# Nanobody changes against an ester cyclase

The target is an ester cyclase from Actinomycetota.

Target sequence: MSEQNKALVRKYYEEVINGRNLDAVVDYFADERIVEGVRRGCFSYFTAFPDLHVSLDELIAEGTAVFLRSTLTGTHDGEYKGIPPTGRHVAAEAGEVFRVADGKFVGYWCLTNVAGLMRQITEEQVAAAAPATV

Starting nanobody, numbered sequentially along the chain: QVQLVESGGGLVQAGGSLRLSCAASGSISSFKLSGWYRQAPGKQRELVATITSGGTTNYADSVKGRFTISRDNAKNTVYLQMNSLKPEDTAVYYCRHDTIEGGEYQGYWGQGTQVTVSS

Computed backbone of the complex, before any changes:
């Protein structure tokens, strides 16, 4: 059950988020209001960060709940929250809880570090140390 | 109702090239994201490439360097130039356009065009 629930979360991220298939959101979420919210939110990210990728850093399952800690990465190449593209590379962590019943998400909570994203795209550039060499 | 029609598929030998076209029944200038997807038999539909209305592109790793997506708003058409084709590229290819209208996400698929790459 826990492994099946974690596998559902991995499949969702592979197909919908990293695979850009927002039609498939309805196959994963039971509540139509959540489906539409997820579609709009993901579309906003895909247009602002066309190369966006989400890595799944930790999956923890207990009962019907799956907690995901993830990292969203991309390049700011489209408008995001009123800010025109800056070309900056960004990374932000997110935490999510999925509640699973009958092979679908029946509950969903998400918190993304938007403040960190906004800081990265609006922060004045500071002369940086050279990247670490191998 | 927006209709999308793919063309340019067919049979080609490995190492060959094809150019897919996706003609829309109306203006595509309002679509913020456009793309090409493909589906091989028994597999899930997978992303191939996207292009934003501003012209920024993104490619699946498996096609990067070989495929080029472009859009022409005057012709209401999105293209996929496929070079150095491999048998693994055999699939039905679908175009898609996406936007937000009236606060709601809207996405439109074409009917698909078959690409077959023989070894």
């Amino acid at each position: 059950m826990s492994e099946q629930n974690k596998a559902l979360v991995r499949k969702y991220y592979e197909e919908v988020i990293n695979g850009r298939n927002l039609d498939a959101v309805v196959d994963y979420f039971a509540d139509e209001r959540i489906v539409e919210g997820v579609r709009r939110g993901c579309f906003s990210y895909f247009t602002a960060f066309p190369d966006l990728h989400v890595s799944l850093d930790e999956l923890i399952a207990e009962g019907t709940a799956v907690f995901l800690r993830s990292t969203l990465t991309g390049t700011h190449d489209g408008e995001y929250k009123g800010i025109p593209p800056t070309g900056r590379h960004v990374a932000a962590e997110a935490g999510e809880v999925f509640r699973v019943a009958d092979g679908k998400f029946v509950g969903y909570w998400c918190l993304t570090n938007v403040a960190g994203l906004m800081r990265q795209i609006t922060e004045e550039q500071v002369a940086a140390a050279a990247p670490a060499t191998v | 109702q927006v209709q999308l029609v793919e063309s340019g598929g067919g049979l080609v030998q490995a190492g060959g090239s094809l150019r897919l076209s996706c003609a829309a029944s109306g203006s595509i200038s309002s679509f913020k994201l456009s793309g090409w997807y493909r589906q091989a038999p028994g597999k899930q539909r997978e992303l191939v490439a996207t292009i934003t209305s501003g012209g920024t592109t993104n490619y699946a790793d498996s096609v990067k360097g070989r495929f080029t997506i472009s859009r022409d708003n005057a012709k209401n058409t999105v293209y996929l130039q496929m070079n150095s084709l491999k048998p693994e590229d055999t699939a039905v290819y679908y175009c898609r356009h996406d936007t937000i209208e009236g606060g709601e996400y809207q996405g439109y698929w074409g009917q698909g065009t078959q690409v077959t790459v023989s070894s």

All structures and binding outcomes here are computed predictions, not measurements.

## D98L

Q: Is D98L expected to increase the binder's affinity for the target?

A: No, a decrease is expected. Asp98, in the binder's CDR3 loop, rests against Phe43 on a target helix. Leucine might seem a natural partner for that ring, but the variant has no reliable pose, suggesting that the acidic group matters.

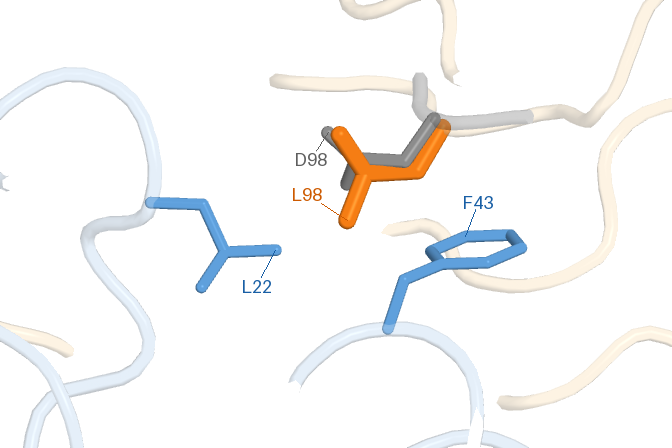
D98L near target Leu22 and Phe43, with the old side chain gray, the new one orange and target residues blue. These views use one predicted model apiece and draw its polar contacts as dashes; the description keeps to bonds found in a majority of the models.

## Y105F

Q: My budget covers only predicted improvements. Does Y105F qualify?

A: It doesn't; predicted binding falls. CDR3's Tyr105 lies against target Leu22, Arg39 and Phe43, and its backbone hydrogen-bonds to target Glu36. Removing just the hydroxyl leaves the pose uncertain, though these contacts do not explain why.

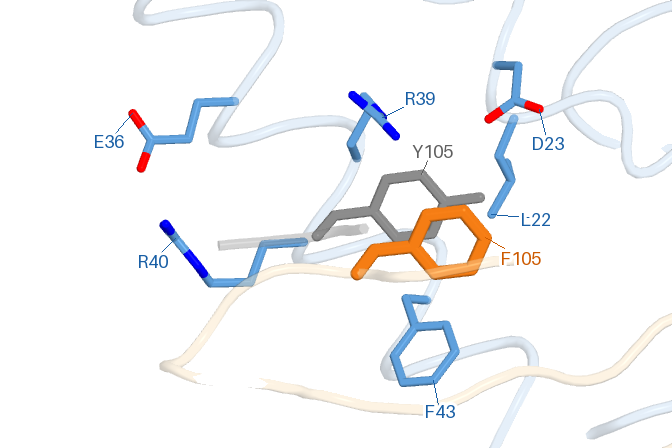
Y105F with target Leu22, Asp23, Glu36, Arg39, Arg40 and Phe43.

## R96L

Q: Which is predicted to bind more strongly, R96L or the working design?

A: The working design. Its Arg96, in CDR3, forms a salt bridge with target Asp23. Uncharged leucine cannot do this, which may be why no dependable pose emerges.

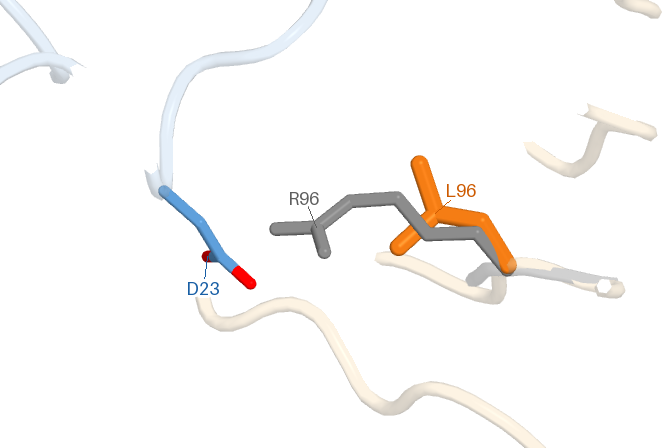
R96L overlaid on the earlier design's pose, with target Asp23.

## L33I + G102N

Q: Would ordering L33I + G102N give me a better predicted binder?

A: Yes, a far better one. In CDR1, Leu33 touches target Phe43, while Ile33 reaches Phe46 too. CDR3 position 102 makes no lasting contact as either glycine or asparagine. Binder Glu104 also comes close to target Glu36, a potentially repulsive pairing.

Wider hydrophobic packing could explain the gain, but neither change is tested alone. Both enter the working design.

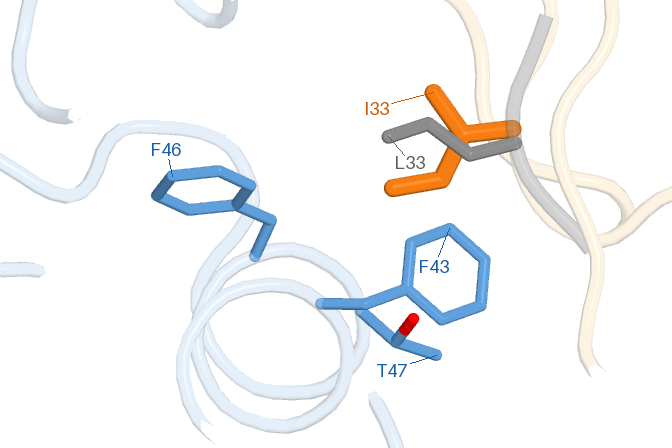
L33I with target Phe43, Phe46 and Thr47.

## T52L + Y59I

Q: Could T52L + Y59I boost modelled binding?

A: No, it likely reduces binding greatly. In CDR2, Thr52 sits against Pro50 in a target loop. Leu52 keeps that contact and adds target Thr47, but the pose shifts. Position 59, also in CDR2, has no stable contact before or after. Either change could be responsible, and an added contact is no guarantee of a better fit.

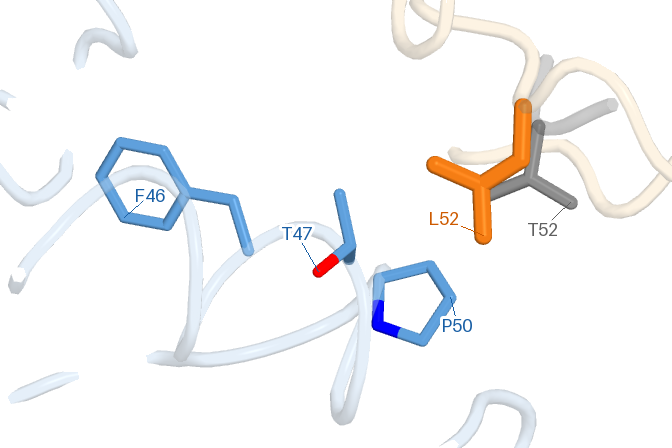
T52L with target Phe46, Thr47 and Pro50.

## Y105D

Q: Is Y105D expected to raise affinity?

A: No, a large drop is expected, with no trustworthy pose. Aspartate lacks the broad ring that covers target Leu22, Arg39 and Phe43, and it could place a negative charge near target Glu36.

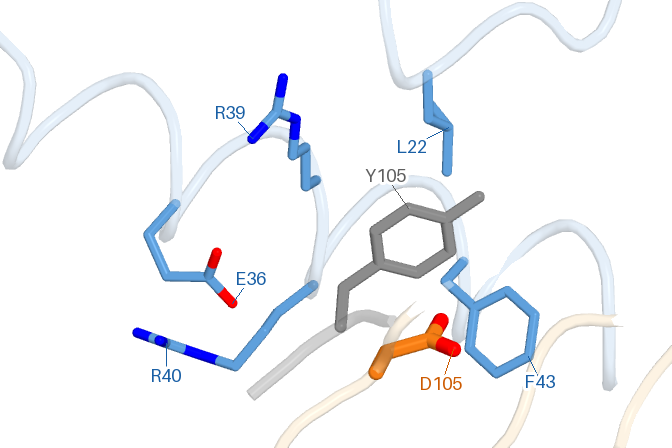
Y105D overlaid on the earlier design's pose, with target Leu22, Glu36, Arg39, Arg40 and Phe43.

## I33Y

Q: If I pay only for predicted gains, does I33Y make the cut?

A: It doesn't; predicted binding falls steeply. Binder Ile33 fits against target Phe43 and Phe46, whereas the tyrosine variant finds no clear placement. Its larger, polar-tipped ring may be too much for this hydrophobic spot.

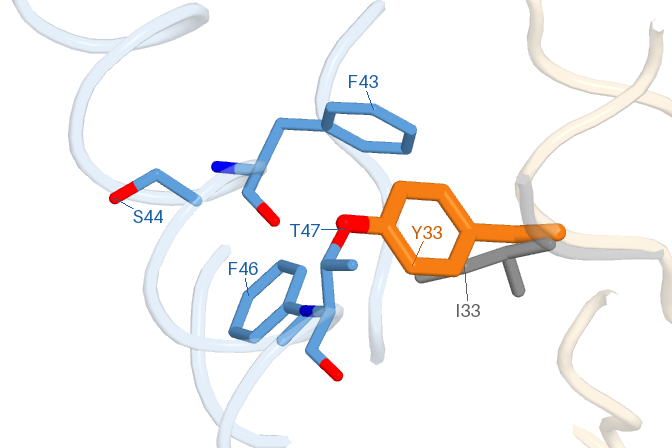
I33Y overlaid on the earlier design's pose, with target Phe43, Ser44, Phe46 and Thr47.

## G103K

Q: How does G103K rank against the working design in predicted binding?

A: The variant appears stronger. CDR3 position 103 only grazes target Glu36 and Arg40, whether glycine or lysine. However, the close approach of binder Glu104 to target Glu36 disappears. Lysine may help indirectly, by adjusting the loop and easing that repulsion. G103K is carried forward.

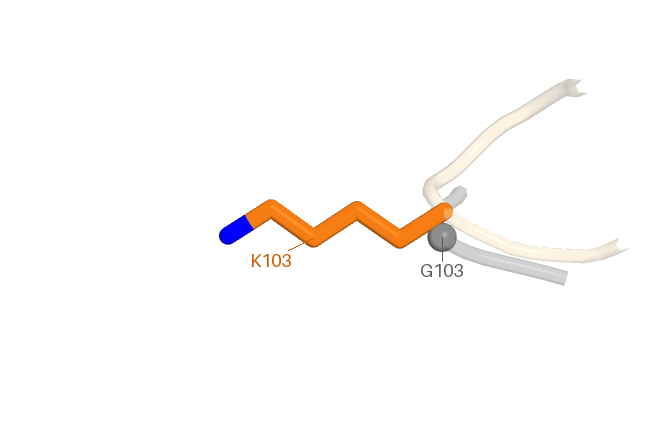
G103K, with no target residue near enough to be drawn.

## D98M

Q: Would ordering D98M get me a better binder, going by the predictions?

A: No, a much worse one. The binder's Asp98 contact with target Phe43 gives way to an uncertain pose. Flexible methionine fails as branched leucine does, again suggesting that hydrophobicity cannot replace the acid.

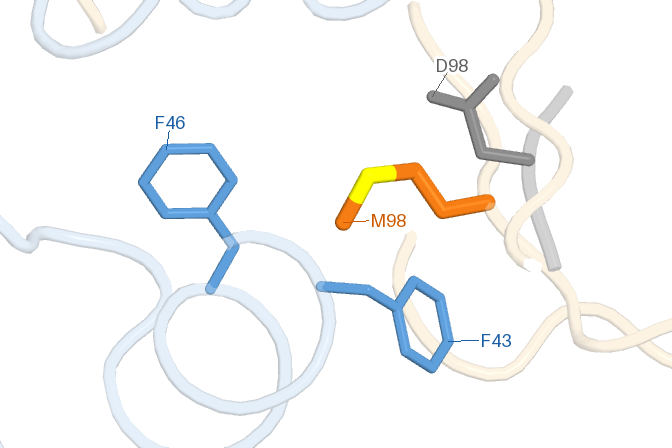
D98M with target Phe43 and Phe46.

## I100R

Q: Could I100R strengthen predicted binding?

A: No, it likely weakens it sharply. CDR3's Ile100 nestles against target Arg40 and Phe43. With arginine, the binder adopts another pose, where Arg100 touches target Asp51 and His53 and hydrogen-bonds to Thr73 and the Asp51 backbone. A positive charge probably sits poorly beside target Arg40, and the new bonds do not appear to compensate.

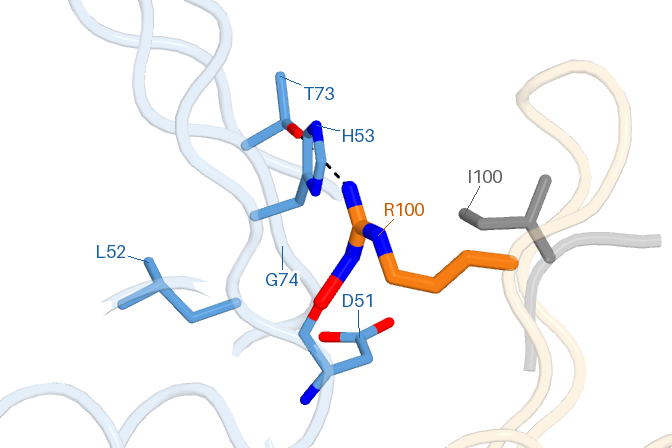
I100R with target Asp51, Leu52, His53, Thr73 and Gly74, the earlier binder overlaid on the variant's pose.

## Y105T

Q: Should we expect higher affinity from Y105T?

A: No, a large decrease is expected. The binder docks differently, and Thr105 touches and hydrogen-bonds to target Asp51. Threonine is probably too small to span target Leu22, Arg39 and Phe43 as tyrosine does.

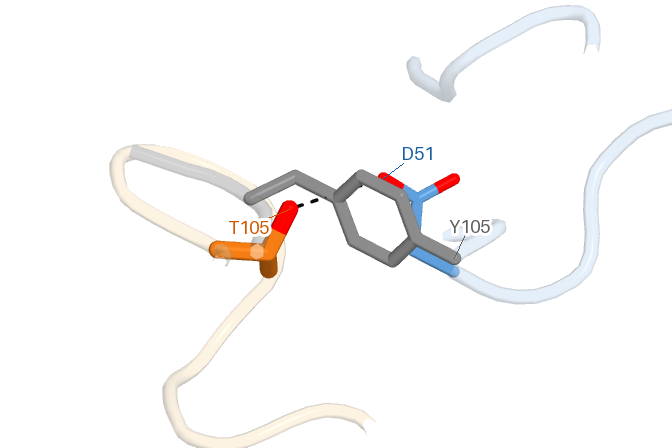
Y105T with target Asp51, the earlier binder overlaid on the variant's pose.

## Y105Q

Q: Does Y105Q qualify for a budget reserved for predicted improvements?

A: It doesn't; modelled binding drops sharply. The pose changes, and Gln105 holds no consistent target contact. Glutamine offers length and polarity, but apparently cannot replace tyrosine's flat packing surface.

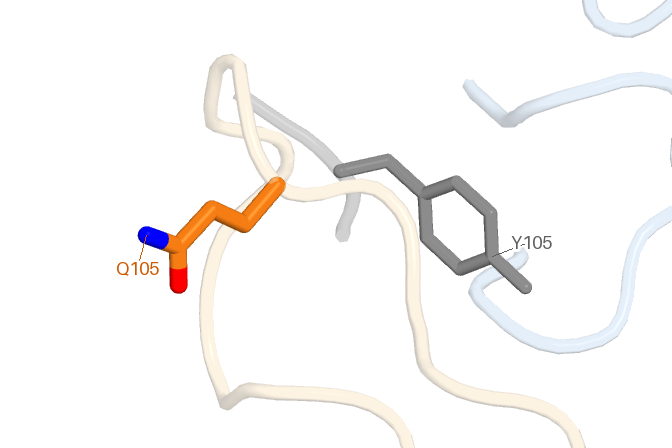
Y105Q, with the earlier binder overlaid on the variant's pose and no target residue near enough to be drawn.

## Y105W

Q: Between Y105W and the working design, which has stronger predicted binding?

A: The working design, by a wide margin. Tryptophan is aromatic, yet gives no convincing pose. Its double ring may not fit where tyrosine meets target Leu22, Arg39 and Phe43. Together with Y105F, this suggests that an aromatic ring alone is insufficient.

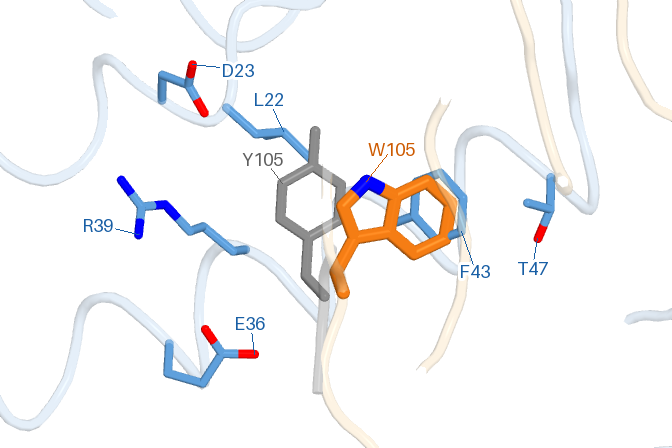
Y105W overlaid on the earlier design's pose, with target Leu22, Asp23, Glu36, Arg39, Phe43 and Thr47.

## D98E

Q: If I order D98E, can I expect a better binder?

A: Yes, a better binder is predicted. Binder Glu98 rests on target Phe43 just as Asp98 does, so the contacts leave the gain unexplained. Its extra methylene may improve the fit while preserving the charge that leucine and methionine lack. D98E joins the working design.

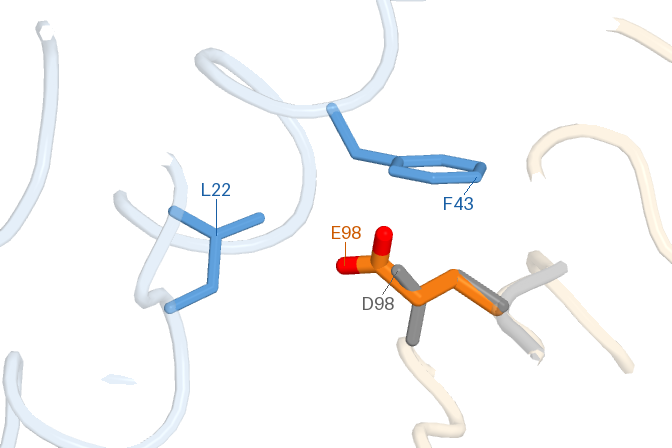
D98E with target Leu22 and Phe43.

## T56G

Q: Could T56G boost computed binding?

A: Yes, it likely does. CDR2's Thr56 presses on target Pro50 and Asp77, while Gly56 merely brushes Pro50. Removing the side chain may relieve crowding or let the binder's loop settle more comfortably. T56G is kept.

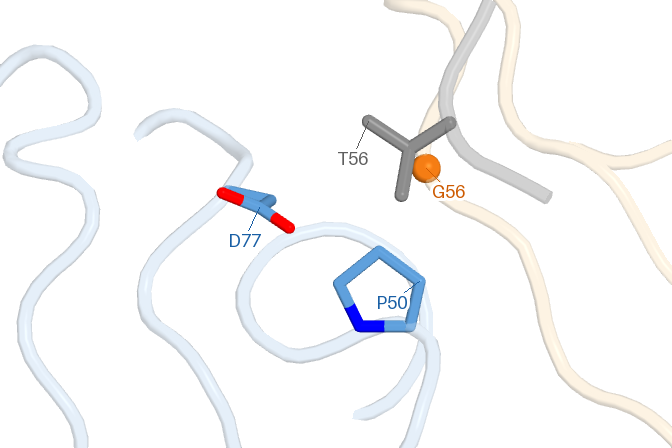
T56G with target Pro50 and Asp77.

## E98Y

Q: Is E98Y expected to increase affinity?

A: No, a large loss is expected. Binder Glu98 lies against target Phe43, and tyrosine could in principle stack on that ring, but no reliable pose results. Like leucine and methionine, it removes the negative charge, and it also adds bulk.

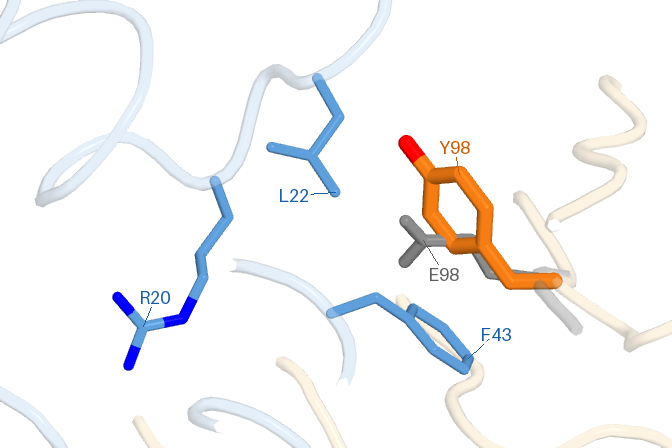
E98Y overlaid on the earlier design's pose, with target Arg20, Leu22 and Phe43.

## Y105N

Q: I can fund only predicted gains. Does Y105N qualify?

A: It doesn't; predicted binding plunges and the pose is unresolved. Asparagine's short amide probably cannot cover target Leu22, Arg39 and Phe43. Its backbone could in principle still bond to target Glu36, but that may depend on tyrosine holding the loop in place.

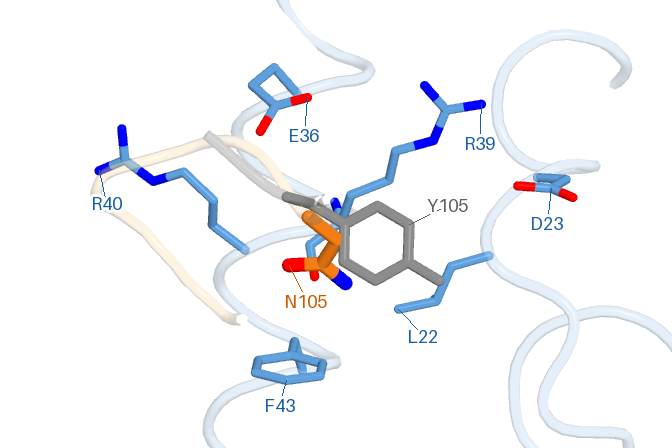
Y105N overlaid on the earlier design's pose, with target Leu22, Asp23, Glu36, Arg39, Arg40 and Phe43.

## The resulting design

The best design carries L33I + T56G + D98E + G102N + G103K. It is predicted to bind far better than the starting nanobody, with a confidently modelled interface.

Final sequence: QVQLVESGGGLVQAGGSLRLSCAASGSISSFKISGWYRQAPGKQRELVATITSGGGTNYADSVKGRFTISRDNAKNTVYLQMNSLKPEDTAVYYCRHETIENKEYQGYWGQGTQVTVSS

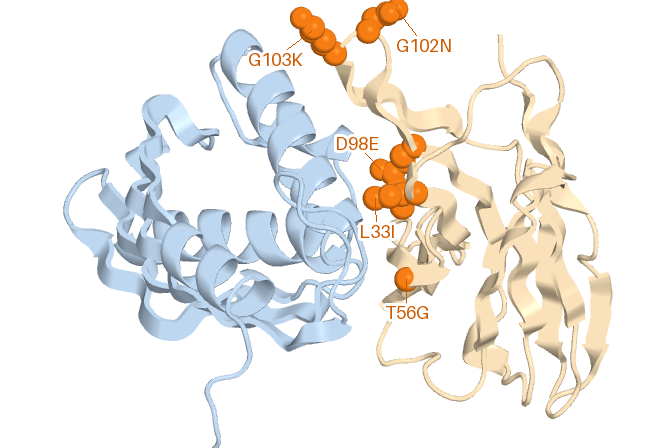
The whole final complex, with the target pale blue, the binder pale orange and side chains that differ from the start as orange spheres.

## What this target wants from a binder

The predictions favor close packing around the target's helical Phe43, which meets binder Lys32, Ile33, Glu98, Ile100 and Tyr105. Compact hydrophobic side chains appear to suit 33 and 100: Ile33 also reaches target Phe46 and Thr47, and Ile100 reaches Arg40. Position 98 favors an acid, preferably glutamate. Position 105 favors tyrosine over every replacement tried, even phenylalanine.

Polar contacts flank this core. The predictions favor keeping binder Arg96 paired with target Asp23, and lysine at 103, whose backbone hydrogen-bonds to target Arg40 in the final model. The binder's framework contributes too, though these positions are untested: Trp109 hydrogen-bonds to target Asp23, Tyr37 bonds to the Arg20 backbone, and Leu47 rests on Gly19 and Arg20. In CDR2, Thr52 and Asn58 meet target Pro50 and Asp51 respectively, and glycine is favored over threonine at 56.

The predictions argue against tyrosine at 33, arginine at 100, losing the charge at 96 or 98, replacing Tyr105, and the pair T52L + Y59I, especially where new contacts come at the cost of the established pose.